Mutations in a minibinder against the methyltransferase RsmD

The target is 16S rRNA (guanine(966)-N(2))-methyltransferase RsmD from Caldicellulosiruptor.

Target sequence: MRVISGQNKGRRLKSANIQGLRPTSDRVKEALFNMLSPFLNEEVVVADFFAGTGNVGIEFLSRGVKEVVFVEKDERCVHLIKENLKDLGLSERAKVFKTDVLRFLRSKHCPIFDIIFLDPPYKSTYAAECIEEILKNNKISQNGLIVIESNLDFNFESAKLTILRQREYGDTKITIFSFGGRQF

Starting binder: MTLVEALEEAIRTPGGRNNFALAFFQYINREGADPEEALEETKRYVKENGLDEYLKVVEAIEREIAQ

The two are predicted to dock like this:
Amino acid sequence: MRVISGQNKGRRLKSANIQGLRPTSDRVKEALFNMLSPFLNEEVVVADFFAGTGNVGIEFLSRGVKEVVFVEKDERCVHLIKENLKDLGLSERAKVFKTDVLRFLRSKHCPIFDIIFLDPPYKSTYAAECIEEILKNNKISQNGLIVIESNLDFNFESAKLTILRQREYGDTKITIFSFGGRQF
Amino acid sequence: MTLVEALEEAIRTPGGRNNFALAFFQYINREGADPEEALEETKRYVKENGLDEYLKVVEAIEREIAQ
């Protein structure tokens, strides 16, 4: 795994074999960030929920977003994320929480995000539950994006969200929802 | 509203560069929209109004729709 672009381009990330962990491939990460590139700048606050190794959240930081909040329940993943952030000089623009995503969304520590990235376990209802909790607790900014990495079977509909972009890459689907809308 | 009206609204609100890109993609997702025509209109708008801080956003949009 390596950083694709930005200030840390080409740097390798420390990794580990953690049972049940499926990091976003470099191919999927490249495709994801091509879609997101127009939305990234130094004012953007990002969530990396179910962060795993932090692969995606670190890419956001390398591309110059204001801040990334990593939420991950597995202590081994949390240590790995923190180690990589330190090695890359990114710690000052990052926060790492060892907790459950739904619990974090309900806590006073959860800020409002401009982009929320979700990569929950494939065989769970967590993606839908997290999206509903984000909306209930007003944790996405006006005109923010909710980004889901999922298997191909994922579907979610809400009156508050519109699919802005959706692409399939092998057995992986990337869905970008926009919050709010415009009448043309 | 027109594409240009949406772009104007976007730059007047907080988070303007992000909101600018969002307005563009919301526009081209409508039935009958032509992404290349929308891009050319967006480029013209930026050029005619001296919006140099949006040039990088327009370049990123162009790269995405070229795929």

Nothing here was measured in a lab: the structures are predicted, and each effect is judged from a computed score for the interface.

Round 1. What does p.Arg30Leu do in the binder's helix 2? Result: It is computed to be strongly unfavorable, so the starting design remains the current lead. Leucine rests against target Phe184 as arginine did, but binder Met1 loses its backbone hydrogen bond to target Gln183, and binder Arg17 leaves target Asn41. Arginine's charge or reach may matter beyond simple packing.

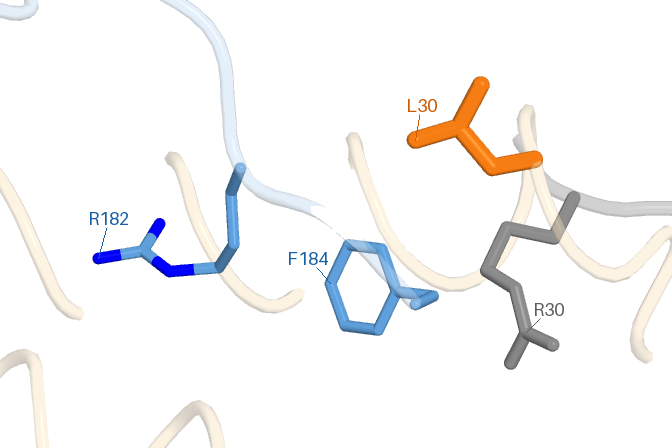
Binder p.Arg30Leu beside target Arg182 and Phe184, with the old side chain gray, the new one orange and target residues blue. Throughout, dashed lines are the polar contacts of just the one model drawn; a bond that most other predictions lack is treated as absent in the text.

Round 2. How do p.Asn18Lys in helix 2 and p.Leu55Val and p.Ala60Gly in helix 4 fare together? Result: The trio is superior by the score and becomes the current lead. Lys18 lies against target Phe39, which asparagine only grazed. Gly60 gives up most of alanine's contact with target Pro38, and position 55 makes no lasting contact either way. Binder Glu9 and Ala10 also reach target Phe184, but no single mutation can be credited.

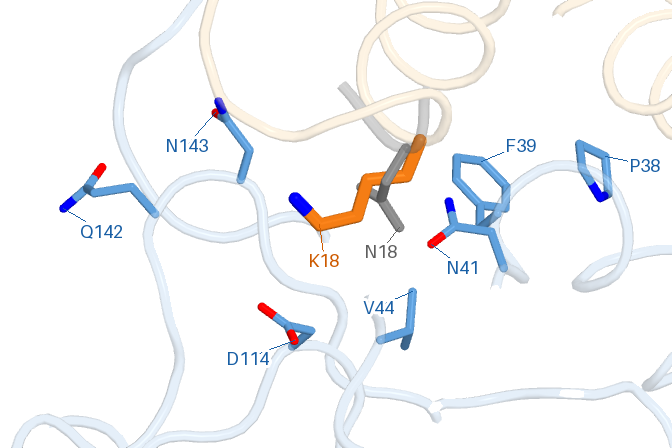
Binder p.Asn18Lys among target Pro38, Phe39, Asn41, Asp114 and Asn143.

Round 3. What follows from p.Lys18Gln, p.Asn19Thr and p.Gln26Met, all in helix 2? Result: The variant is far inferior by the score and cannot be placed reliably on the target. In the current lead, Lys18 touches target Phe39, Asn19 touches target Phe184, and Gln26 hydrogen-bonds to the target backbone at Arg182 and Phe184. Methionine cannot replace those bonds, though any of the three could be responsible.

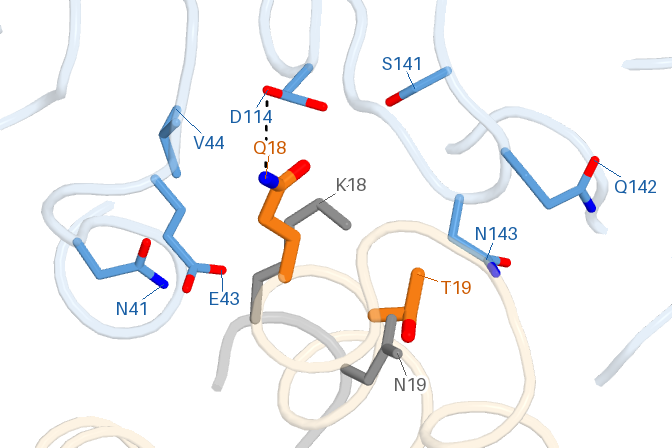
Binder p.Lys18Gln and p.Asn19Thr near target Glu43, Asp114 and Asn143.

Round 4. What about p.Ala10Met in helix 1? Result: The score is essentially unchanged, and alanine stays. Ala10 sits against target Phe184, whereas methionine only brushes target Arg182. New contacts from helix 2 to target Asn143 and Pro38 may offset the packing lost around Phe184.

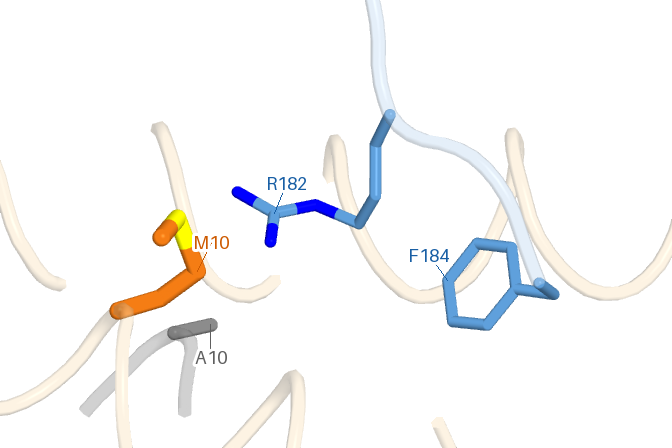
Binder p.Ala10Met with target Arg182 and Phe184.

Round 5. How does helix 2 respond to p.Asn29Tyr? Result: The change is computed to be highly unfavorable, leaving no dependable model of the complex. Asn29 hydrogen-bonds to the backbone of target Leu164, in a strand. Tyrosine is probably too long and bulky to replace that small amide.

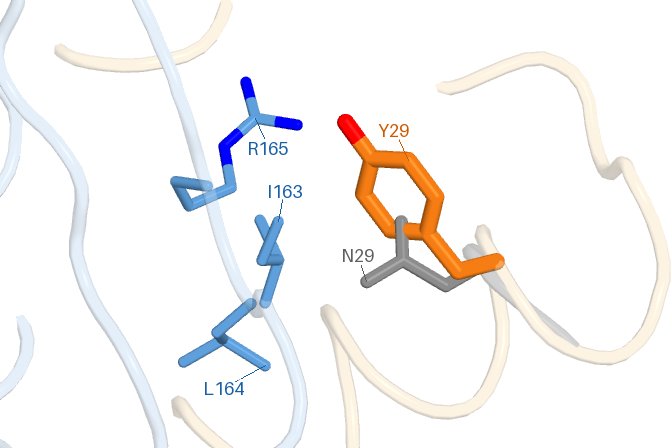
Binder p.Asn29Tyr, overlaid on the earlier design's pose, beside target Ile163, Leu164 and Arg165.

Round 6. What comes of p.Glu9Phe and p.Ala10Lys in helix 1 with p.Arg17Lys in helix 2? Result: By the score this set is much inferior, and its placement is uncertain. In the current lead, Glu9 and Ala10 touch target Phe184, while Glu9 and Arg17 form salt bridges with target Arg182 and Glu42, respectively. Removing an acid and adding a lysine near Arg182 may be costly, but the effects cannot be separated.

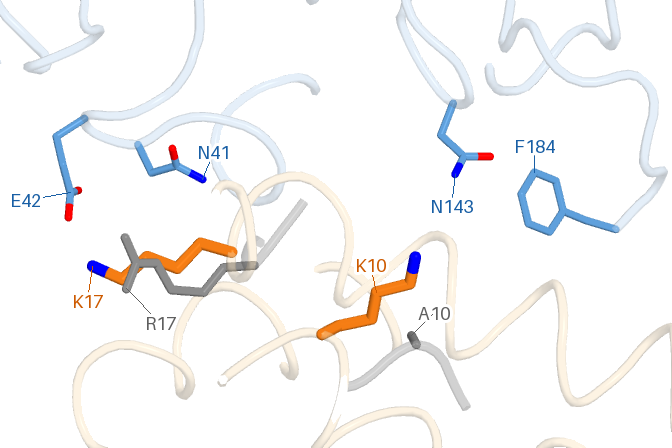
Binder p.Arg17Lys and p.Ala10Lys with target Asn41, Glu42, Asn143 and Phe184.

Round 7. What happens with p.Ala23Ile in helix 2 plus p.Gly60Val and p.Ile65Tyr in helix 4? Result: Together they are computed to be very unfavorable. Each larger side chain gains contact with the target: Ile23 adds Arg182 to Phe184, Val60 meets Pro38, and Tyr65 meets Arg165. However, binder Glu9 and Ala10 lose target Phe184, suggesting that the combined bulk shifts the fit.

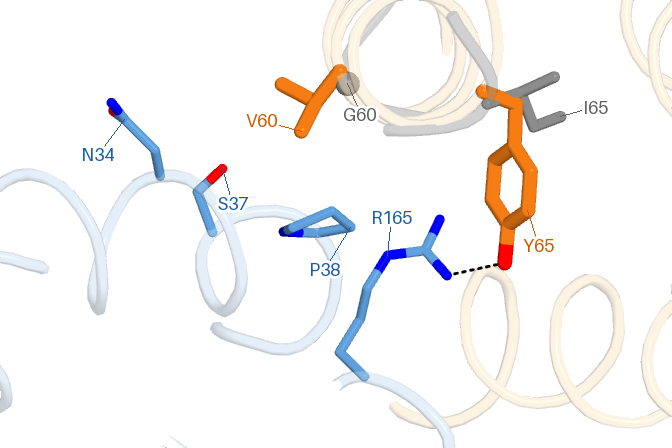
Binder p.Ile65Tyr and p.Gly60Val near target Asn34, Ser37, Pro38 and Arg165, with the old binder overlaid on the new pose.

Round 8. What is the effect of reversing a helix 2 charge with p.Arg17Glu? Result: It is inferior by a wide margin in the score. The salt bridge to target Glu42 disappears, the glutamate merely skims target Pro38, and binder Lys18 loses target Phe39. This acidic target loop probably repels another acid.

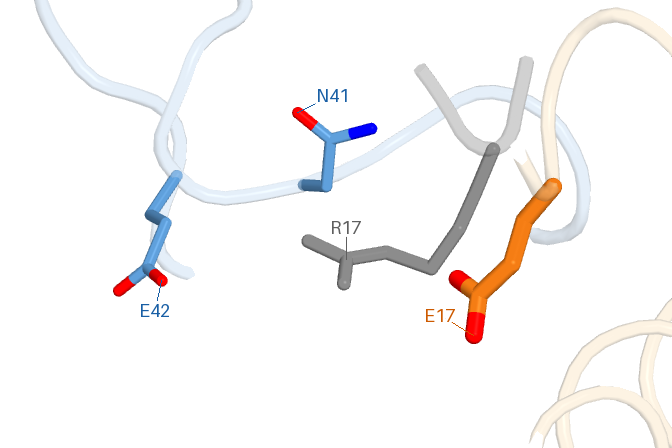
Binder p.Arg17Glu beside target Asn41 and Glu42.

Round 9. How does p.Ala21Pro play out in helix 2? Result: It is computed to be about neutral and is not adopted. Like alanine, proline nestles against target Pro38 and Phe39, while binder Lys18 shifts from target Phe39 to Asn143. Either compact nonpolar residue seems to suit this spot.

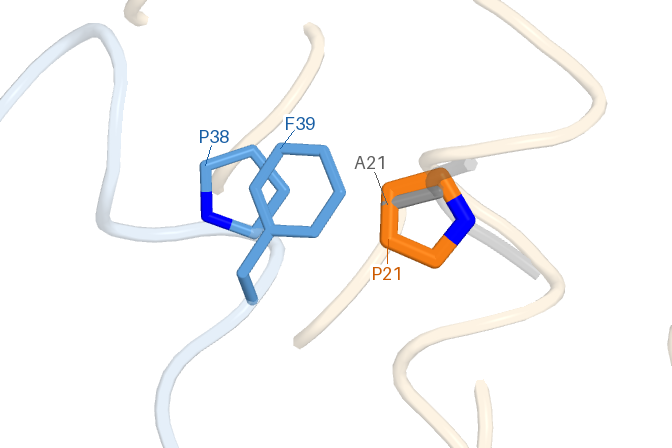
Binder p.Ala21Pro with target Pro38 and Phe39.

Round 10. What does p.Gly15Arg do in the loop before helix 2? Result: The mutation is computed to be favorable and joins the current lead. Glycine had no stable contact, whereas arginine lies along target Glu43 and forms a salt bridge with target Asp114. Binder Arg17 also pairs with Glu43, and Lys18 hydrogen-bonds to the backbone of target Asn143. Positive charge appears to complement this acidic patch.

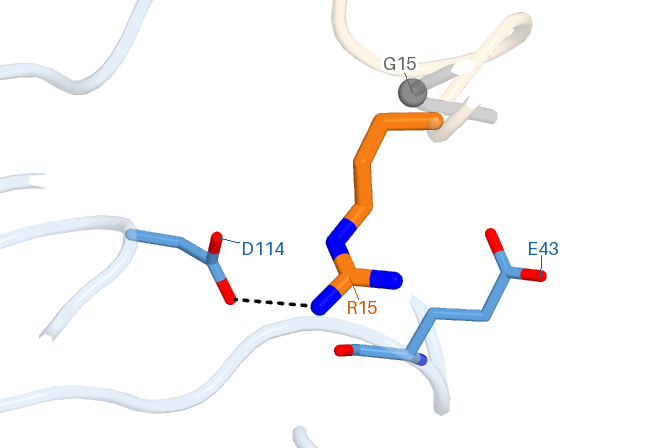
Binder p.Gly15Arg with target Glu43 and Asp114.

Round 11. And p.Gln67Arg, at the binder's C-terminus? Result: The score hardly moves, and glutamine is retained. Gln67 hydrogen-bonds with target Ala31, Asn34, Arg167 and Tyr169, whereas arginine ends up near the like charges of target Arg165 and Arg167. The contacts do not explain why this costs so little.

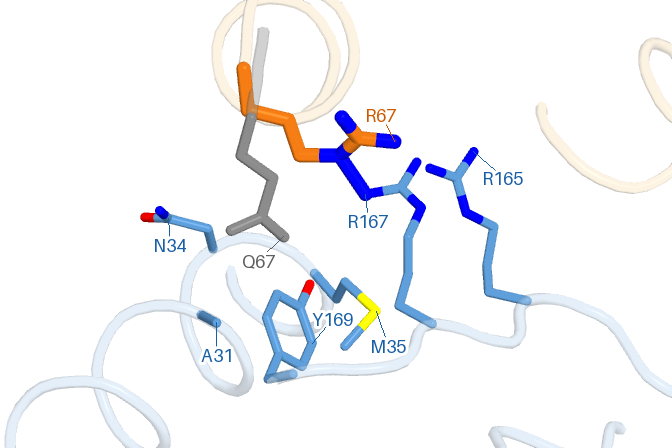
Binder p.Gln67Arg among target Ala31, Asn34, Arg165, Arg167 and Tyr169.

Round 12. What do p.Glu9Pro in helix 1, p.Arg15Tyr in the loop and p.Arg63Trp in helix 4 yield? Result: The score rates the combination far inferior. The salt bridges from Glu9 to target Arg182 and from Arg15 to target Asp114 both vanish, and proline may also distort helix 1. Trp63 settles against target Asn34, which arginine scarcely reached, but this apparently cannot compensate.

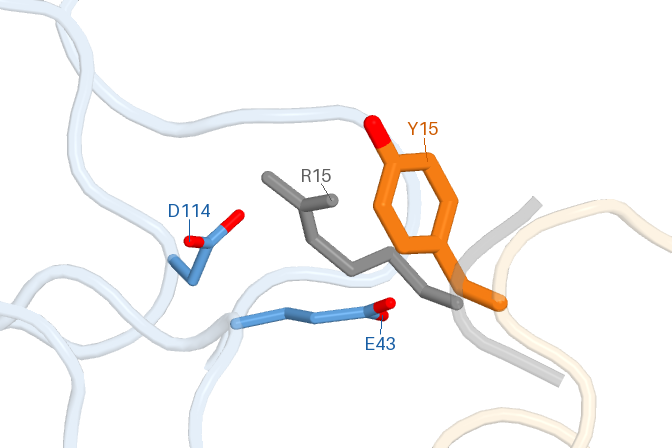
Binder p.Arg15Tyr with target Glu43 and Asp114.

Round 13. What if p.Arg15Tyr comes with p.Glu9Lys and, in helix 4, p.Glu64Tyr? Result: This set is computed to be unfavorable. Lys9 hydrogen-bonds to the backbone of target Gln183, Tyr15 lies against target Glu43, and Tyr64 hydrogen-bonds to target Arg165 and Arg167. All three positions lose their salt bridges, including those from Glu64 to the same two arginines. Lost charge pairing is a plausible cause, though no mutation is isolated.

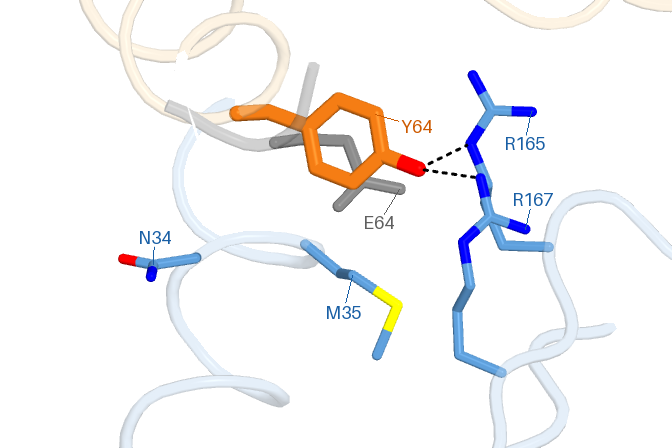
Binder p.Glu64Tyr with target Asn34, Met35, Arg165 and Arg167.

Round 14. Where does p.Glu53Leu in helix 4 leave the design? Result: It is superior by the score, giving a new current lead. Neither residue makes lasting contact with the target, and the only addition is binder Arg15 packing against target Asp114. The contacts leave the gain largely unexplained, though leucine might steady the binder's own fold.

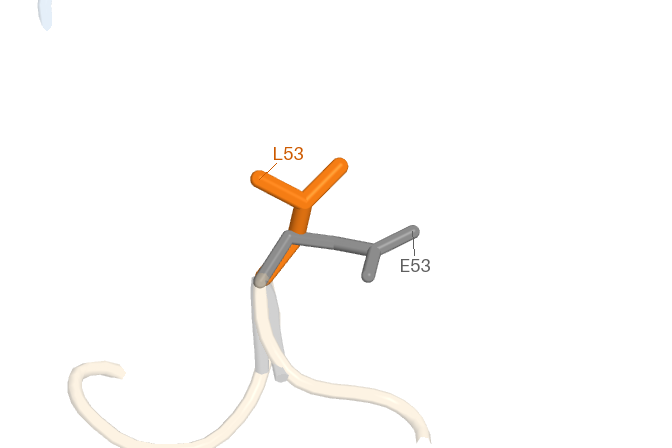
Binder p.Glu53Leu, with no target residue near enough to be drawn.

Round 15. What does helix 2 make of p.Asn19Tyr? Result: A strongly unfavorable effect is computed. Tyrosine keeps asparagine's contact with target Phe184 and adds target Asn143. Meanwhile binder Thr13 loses Phe184, and Arg15 switches its salt bridge from target Asp114 to Glu43 as Lys18 takes over Asp114. The ring may be crowding the neighboring loop.

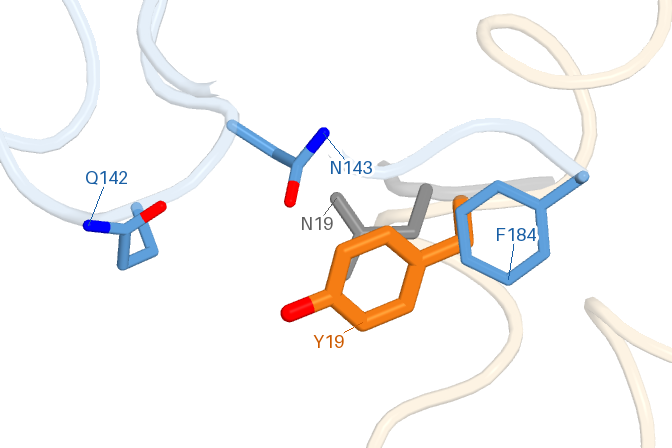
Binder p.Asn19Tyr with target Gln142, Asn143 and Phe184.

Round 16. How does p.Thr13Phe fare in the loop after helix 1? Result: The variant is greatly inferior by the score. Threonine touches target Phe184, but phenylalanine meets target Arg182 instead. Binder Arg15 also loses its hydrogen bond to the backbone of target Glu43 and its packing against target Asp114, so the larger side chain may displace the loop.

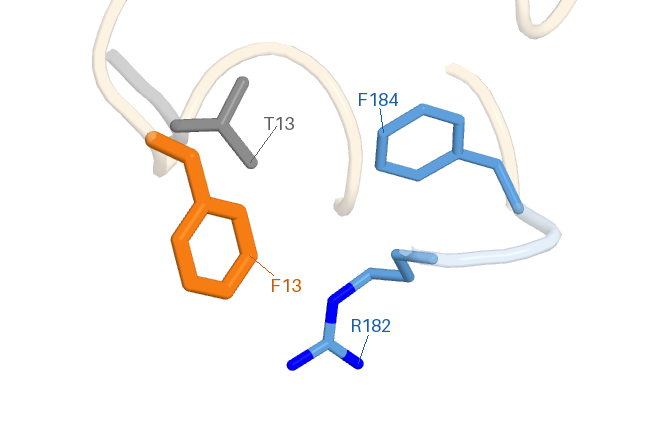
Binder p.Thr13Phe with target Arg182 and Phe184.

Round 17. What happens with p.Leu22Lys in helix 2? Result: It is computed to be severely unfavorable, with no trustworthy placement on the target. Leu22 fits among target Asn143, Leu164 and Phe184. Burying a charge in this largely nonpolar site is the likely problem.

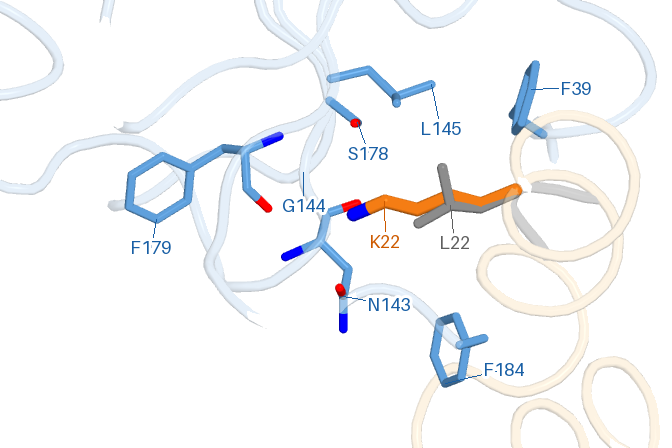
Binder p.Leu22Lys, overlaid on the earlier design's pose, near target Phe39, Asn143, Leu145 and Phe184.

The best design comes from round 14 and carries p.Gly15Arg, p.Asn18Lys, p.Glu53Leu, p.Leu55Val and p.Ala60Gly. It is far superior to the start by the score, and its interface is predicted with confidence.

Final binder: MTLVEALEEAIRTPRGRKNFALAFFQYINREGADPEEALEETKRYVKENGLDLYVKVVEGIEREIAQ

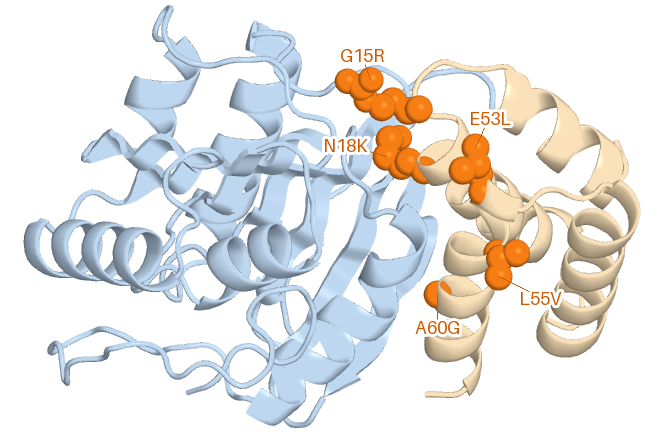
The final complex, with the target pale blue, the binder pale orange and side chains that differ from the start as orange spheres.

What does this target want from a binder? The predictions favor a nonpolar center on helix 2: a compact residue at 21 against target Pro38 and Phe39, Leu22 against target Leu164 and Phe184, and a small amide at 29 for the Leu164 backbone. They favor arginines at binder 15 and 17, facing target Glu42, Glu43 and Asp114. Around target Phe184, they favor keeping binder Thr13, Asn19 and Arg30.

Binder Lys18, Phe25, Gln26 and Glu64 also carry the modelled interface, with Glu64 supplying an acid for target Arg165 and Arg167, but none was changed alone. Leu53 is favored despite lying away from the target. The predictions argue against aromatic rings at binder 13, 19 or 29, an acid at 17, lysine at 22 and leucine at 30.